Side-chain replacements in a nanobody against a Neochlamydia leucine-rich repeat protein

The target was a leucine-rich repeat domain-containing protein from an unclassified Neochlamydia.

Target sequence, possibly a single domain: MGIIANSLHFSGSHGYHGDEGHIIKVEEKTPPSEIDKEASKWCKLIFENGDREARKLVKAHYSNPEEALKDLEKIKALKICGKDLEAIPEGLSLLKNLTILDLCSNKLKTFPEGKEIKKLTKLRSLILNGNPIESLPDYVINQEMNNLRSISLYRTKIKEIPYSCKNIIESYPATVAFT

Starting nanobody, numbered sequentially like the target: QVQLQESGGGLVQAGGSLRLSCAASERIDSFNVMGWFRQGPGKEREFAAAINLRDGSTYYADSVKGRFTISRDNDKNTVYLQMNSLKPDDTAVYYCAATRFSSRLLFGEPDFWSYWGQGTQVTVSS

All structures and binding effects were computed estimates that only experiments could confirm.

Design 1. The nanobody replacements p.Asn32Asp, p.Leu105Phe and p.Pro110Leu were predicted to improve binding. In CDR1, Asp32 gained a salt bridge with target Lys79, despite lying near the like-charged target Asp102. In CDR3, the larger Phe105 extended leucine's packing on target Ser150 and Glu170 to Asn167 and Ile168, but lost a backbone hydrogen bond to Glu170. Position 110 made no steady contact either way. The salt bridge and broader packing plausibly helped, and all three replacements were carried forward as the current lead.

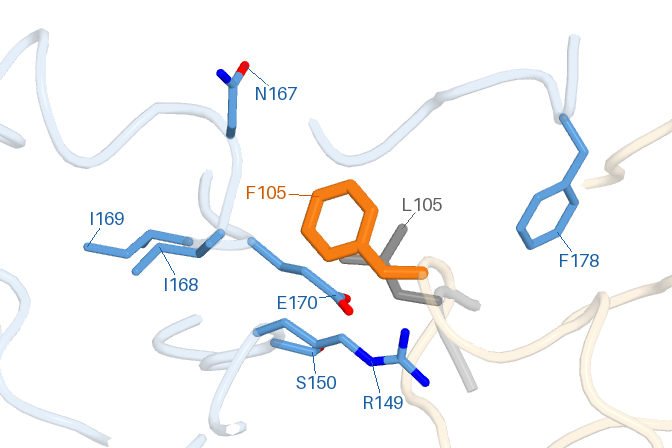
Replacement p.Leu105Phe near target Ser150, Asn167, Ile168 and Glu170, with the old side chain gray, the new one orange and target residues blue. Here and below, any dashes link polar atoms that lie close in one sampled model; only those that persist from model to model count as bonds in the text.

Design 2. Combining p.Arg54Asp, p.Leu106Trp and p.Gly108Ser was predicted to be strongly deleterious relative to the current lead. No reliable complex emerged. Arg54 in CDR2 had lain near the like-charged target Lys79, so an acid there looked chemically reasonable. In CDR3, Leu106 had only grazed target Arg124, Ser125 and Arg149, and Gly108 had no steady contact. Tryptophan's bulk or the loss of glycine's flexibility may have disturbed the loop.

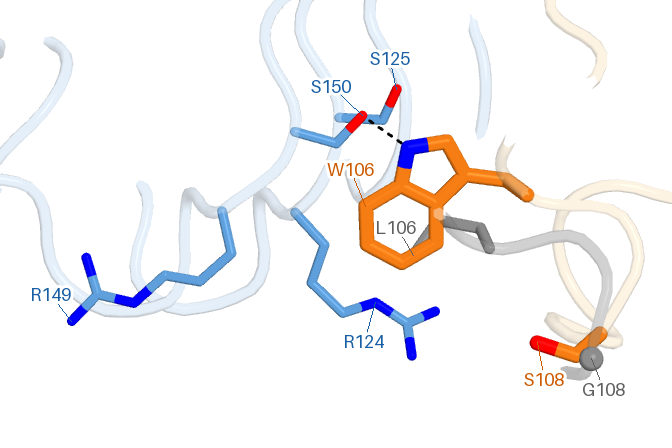
Replacements p.Leu106Trp and p.Gly108Ser near target Arg124, Ser125, Arg149 and Ser150.

Design 3. With p.Tyr59Lys, p.Phe107Gln and p.Tyr115Phe, the nanobody was expected to be a much weaker binder. Its placement became uncertain. Neither Tyr59 in CDR2 nor Phe107 in CDR3 had touched the target steadily, whereas Tyr115 in CDR3 had packed against and hydrogen-bonded to target Glu53. Phenylalanine lacks the hydroxyl suited to that carboxylate, which offered one possible explanation.

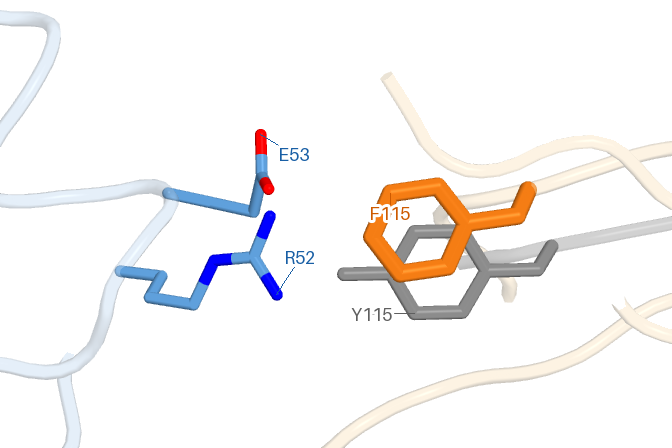
Replacement p.Tyr115Phe near target Arg52 and Glu53.

Design 4. Together, p.Asp32Ile, p.Phe105Gln and p.Phe107Leu were predicted to impair binding. Uncharged Ile32 merely brushed target Lys79, giving up the salt bridge. Gln105 still packed on target Ser150, Ile168 and Glu170 and added hydrogen bonds to Asn167 and Glu170, while position 107 remained out of steady contact. The new polar contacts apparently could not make up for the lost charge pair and aromatic ring.

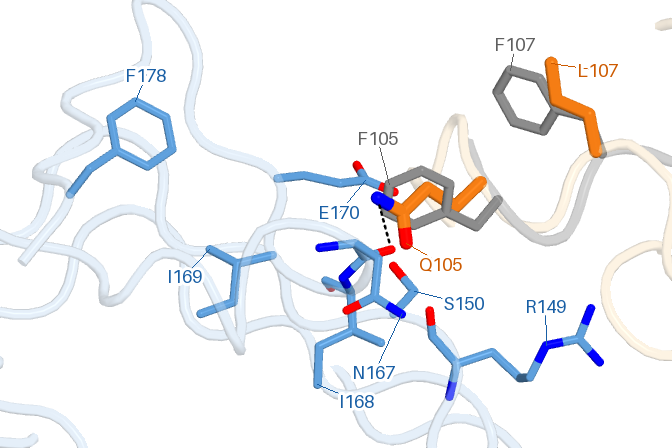
Replacements p.Phe105Gln and p.Phe107Leu, with target Ser150, Asn167, Ile168 and Glu170.

Design 5. The CDR3 pair p.Phe101Arg and p.Ser103Arg was predicted to be severely damaging. The complex could not be modelled with confidence. Phe101 had rested on target strand residues Ala77, Leu78, Lys79, Ile100, Asp102 and Ile127, and Ser103 had hydrogen-bonded to target Ser125 and Ser150. Long, charged arginines probably suited neither the largely nonpolar patch nor the space of a small serine.

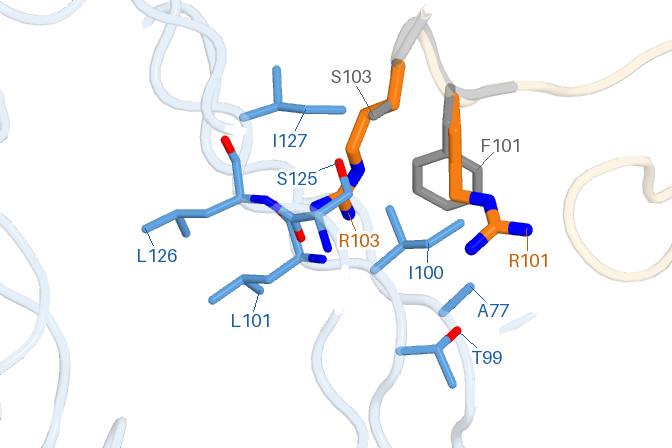
Replacements p.Phe101Arg and p.Ser103Arg overlaid on the earlier pose, near target Ala77, Ile100, Ser125 and Ile127.

Design 6. A much weaker binder was expected from p.Leu106Phe with p.Tyr115Phe. No dependable pose was found. An aromatic ring again replaced the leucine beside target Arg124, Ser125 and Arg149, and the hydroxyl facing target Glu53 was again removed. This echoed designs 2 and 3 without separating the two suspected causes.

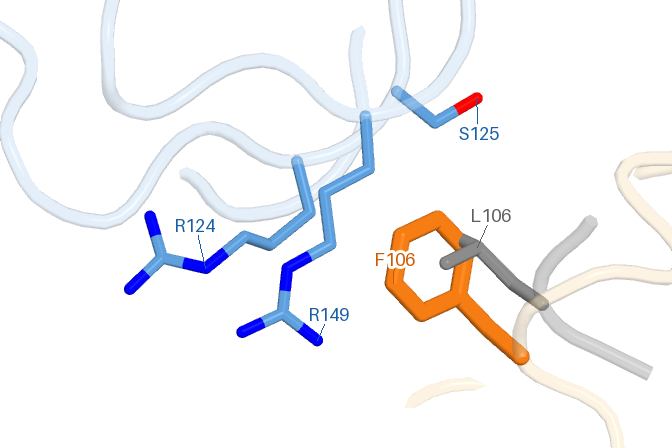
Replacement p.Leu106Phe near target Arg124, Ser125 and Arg149.

Design 7. Introducing p.Ser103Pro and p.Phe107Leu was predicted to impair binding greatly. The nanobody adopted a different pose, with Pro103 against target Ser40 and position 107 still without steady contact. Proline cannot reproduce serine's hydrogen bonds to target Ser125 and Ser150, and it restricts the backbone. Since Leu107 had been compatible with the usual pose in design 4, proline was the likelier cause.

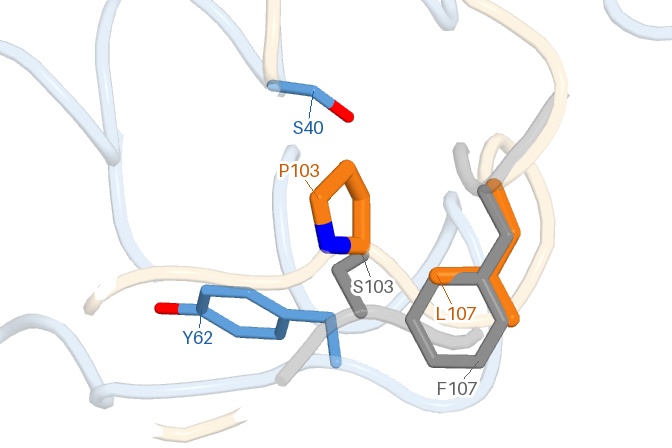
Replacements p.Ser103Pro and p.Phe107Leu, with the old binder overlaid on the new pose and target Ser40 and Tyr62 drawn.

Design 8. The replacements p.Asp32Gly and p.Phe105Trp were predicted to be highly deleterious. The binding arrangement became unreliable. Glycine had no side chain to pair with target Lys79, and tryptophan may have been too broad for phenylalanine's site against target Ser150, Asn167, Ile168 and Glu170.

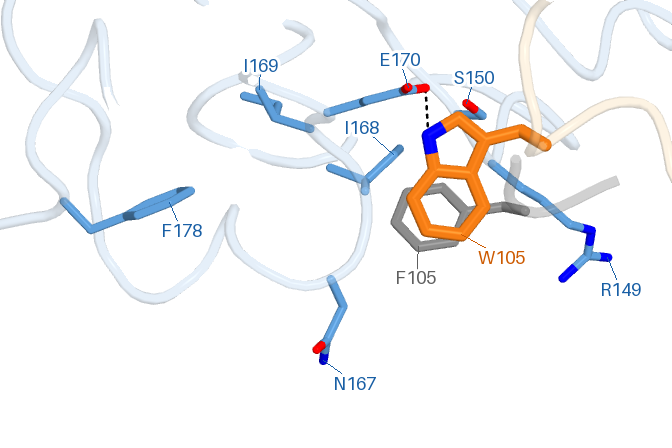
Replacement p.Phe105Trp near target Ser150, Asn167, Ile168 and Glu170.

Design 9. For p.Asp32Thr with p.Arg100Lys, the predicted effect was very damaging. No credible pose resulted. Threonine removed the charge that had paired with target Lys79. In CDR3, Arg100 had packed on the like-charged target Arg52 and made a backbone hydrogen bond to Lys79. Lysine kept the positive charge but perhaps packed less well, although the contacts did not fully explain so large a loss.

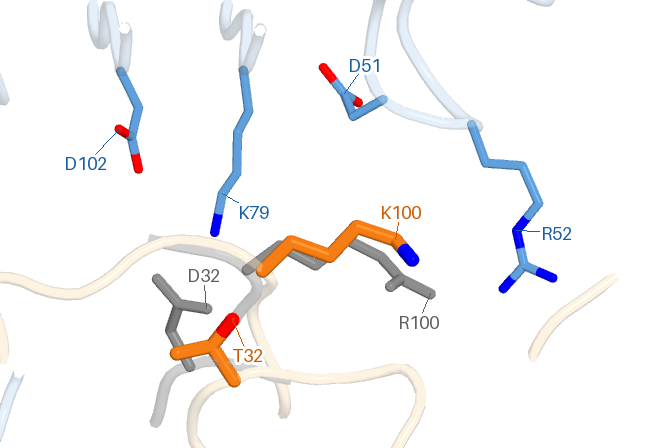
Replacements p.Asp32Thr and p.Arg100Lys near target Asp51, Arg52, Lys79 and Asp102.

Design 10. A nanobody carrying p.Phe101Val and p.Tyr115Asn was expected to be a far weaker binder. It could not be placed reliably. Valine is hydrophobic but was probably too small to cover the patch around target Ala77 and Ile100. Asparagine is polar but lacks the ring and reach that Tyr115 had used at target Glu53.

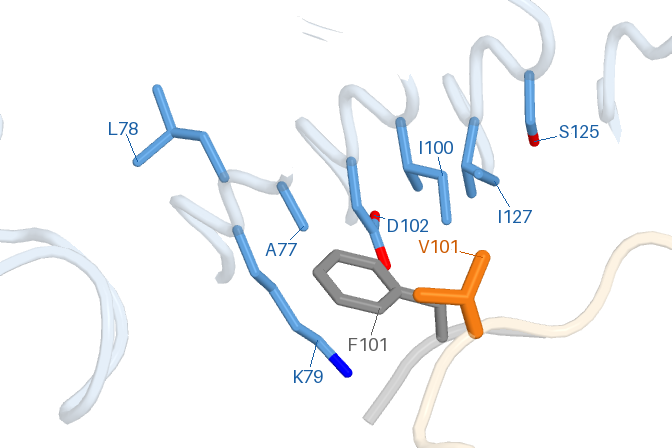
Replacement p.Phe101Val near target Ala77, Leu78, Lys79, Ile100 and Ile127.

Design 11. The set p.Glu26Gly, p.Ser103Arg and p.Phe107Tyr was predicted to impair binding severely. The pose was again uncertain. Glycine removed the CDR1 acid that had formed a salt bridge with target Arg52, and arginine may have crowded Ser103's site at target Ser125 and Ser150. Phe107 had no steady contact to lose.

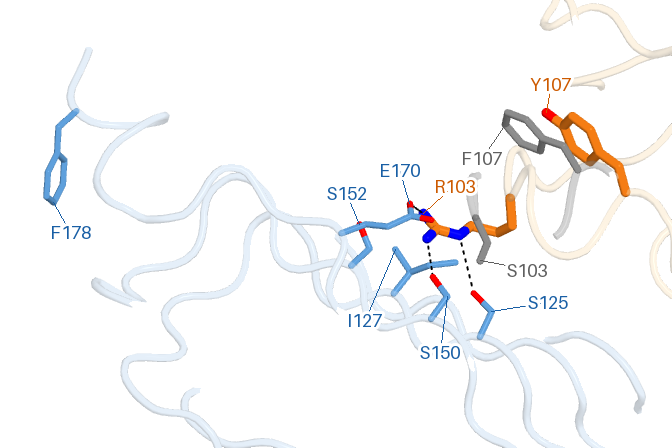
Replacements p.Ser103Arg and p.Phe107Tyr, with target Ser125, Ile127, Ser150 and Glu170.

Design 12. Pairing p.Asn52Asp with p.Arg100Gln was predicted to be beneficial. Nanobody position 52, in CDR2, made no steady contact before or after. Gln100 kept the backbone hydrogen bond to target Lys79 and no longer packed on, or held a positive charge beside, target Arg52. Relief of that repulsion was a plausible reason, though not an isolated one. Both replacements entered the current lead.

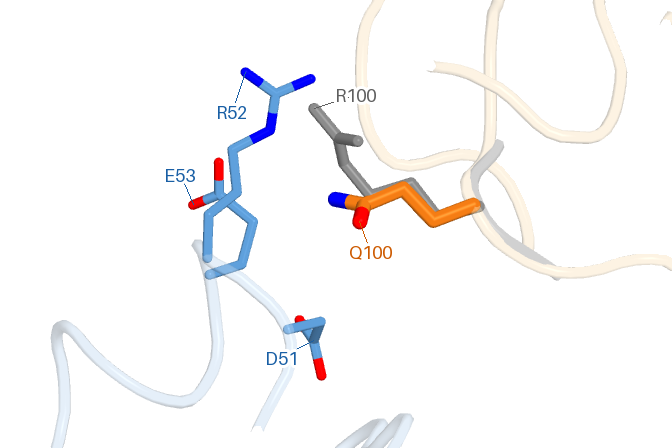
Replacement p.Arg100Gln near target Asp51, Arg52 and Glu53.

Design 13. Adding p.Gln100Asp, p.Arg104Pro and p.Glu109Trp, all in CDR3, was predicted to be strongly advantageous. Asp100 retained the backbone bond to target Lys79 and formed a salt bridge with target Arg52, despite the nearby target Asp51. Nanobody Phe31 and Tyr115 also gained contacts with Arg52. Pro104 kept arginine's packing on target Glu170 but gave up its polar contacts there and with target Tyr154, while Phe105 gained a backbone bond to Glu170. Trp109 exchanged salt bridges with target Arg124 and Arg149 for packing on Thr99 and Arg124, and nanobody Asp111 lost its bridge to Arg124. Charge matching, a stiffer loop and aromatic packing may all have contributed. This became the current lead.

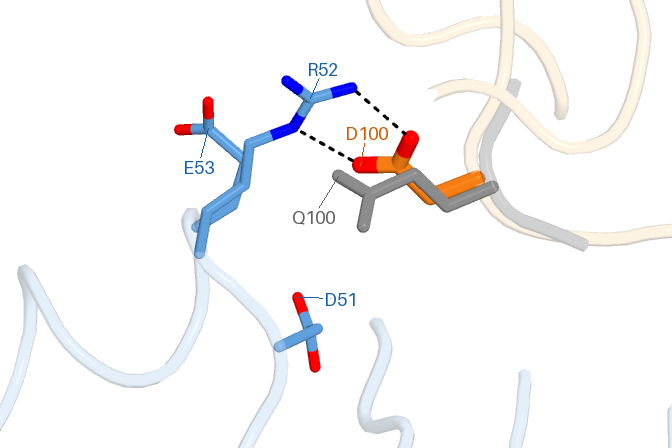
Replacement p.Gln100Asp near target Asp51, Arg52 and Glu53.

Design 14. Against that lead, p.Asp32Lys, p.Phe105Arg and p.Trp109Glu were predicted to be highly damaging. Lys32 lost the salt bridge and scarcely reached the like-charged target Lys79. Arg105 contacted target Ile168 and formed a salt bridge with Glu170, but no longer packed on Ser150. Glu109 traded tryptophan's packing for the earlier bridges to target Arg124 and Arg149. These extra salt bridges apparently could not offset the charge reversal at 32 and the loss of two aromatic rings.

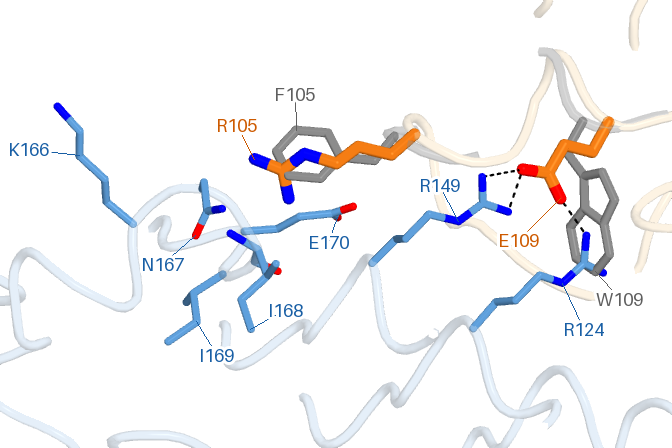
Replacements p.Phe105Arg and p.Trp109Glu near target Arg124, Arg149, Ile168 and Glu170.

Design 15. With p.Ser30Arg and p.Phe105Leu, a weaker binder was expected. In CDR1, Ser30 had made a backbone hydrogen bond to target Arg52, and Arg30 put a like charge there instead. Nanobody Phe31, Asp100 and Tyr115 all lost contacts with Arg52. Leu105 kept phenylalanine's contacts with target Ser150, Ile168 and Glu170, so repulsion at position 30 seemed the likelier cause.

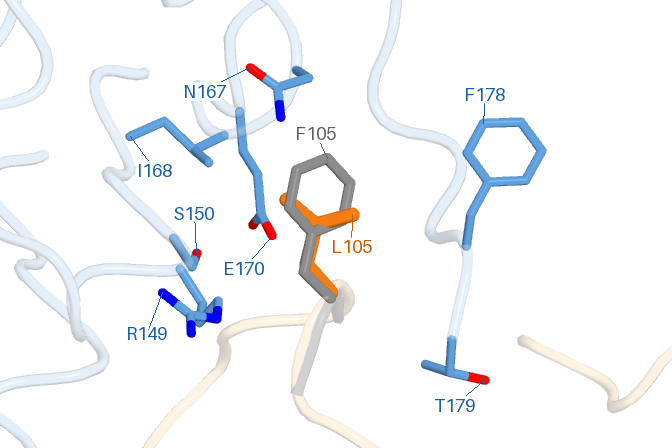
Replacement p.Phe105Leu near target Ser150, Ile168 and Glu170.

Design 13 was the best overall, with a confidently modelled interface and much stronger predicted binding than the starting nanobody. It carried p.Asn32Asp, p.Asn52Asp, p.Arg100Asp, p.Arg104Pro, p.Leu105Phe, p.Glu109Trp and p.Pro110Leu.

Final sequence: QVQLQESGGGLVQAGGSLRLSCAASERIDSFDVMGWFRQGPGKEREFAAAIDLRDGSTYYADSVKGRFTISRDNDKNTVYLQMNSLKPDDTAVYYCAATDFSSPFLFGWLDFWSYWGQGTQVTVSS

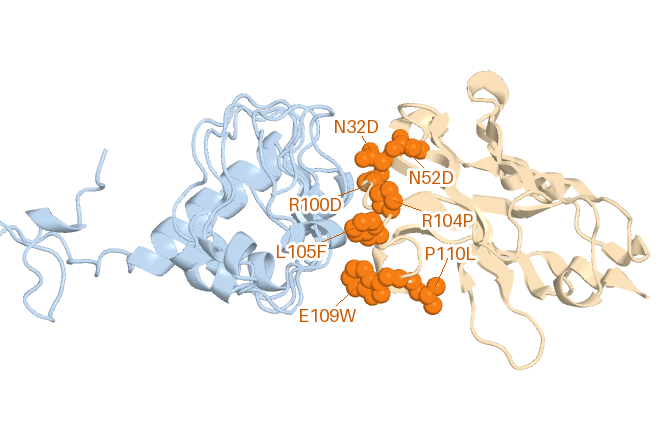
The final complex, with the target pale blue, the nanobody pale orange and side chains differing from the start as orange spheres.

The predictions favored acids at nanobody positions 26 and 100 for target Arg52, and at 32 for target Lys79. They favored aromatic packing by Phe101 on the patch around target Ala77 and Ile100, supported by Phe112, by Phe105 on target Ser150, Ile168 and Glu170, and by Trp109 on target Thr99 and Arg124. Small, polar Ser103 suited target Ser125, Pro104 lay against target Glu170, and Leu106 fitted beside target Arg124 and Arg149. Tyr115 offered a ring and hydroxyl to target Glu53.

Because replacements always came in groups, each preference remained an inference. The predictions argued against positive charge facing target Arg52 or Lys79, arginine or proline at nanobody position 103, aromatic bulk at 106, and giving up Asp32, Phe101 or Tyr115.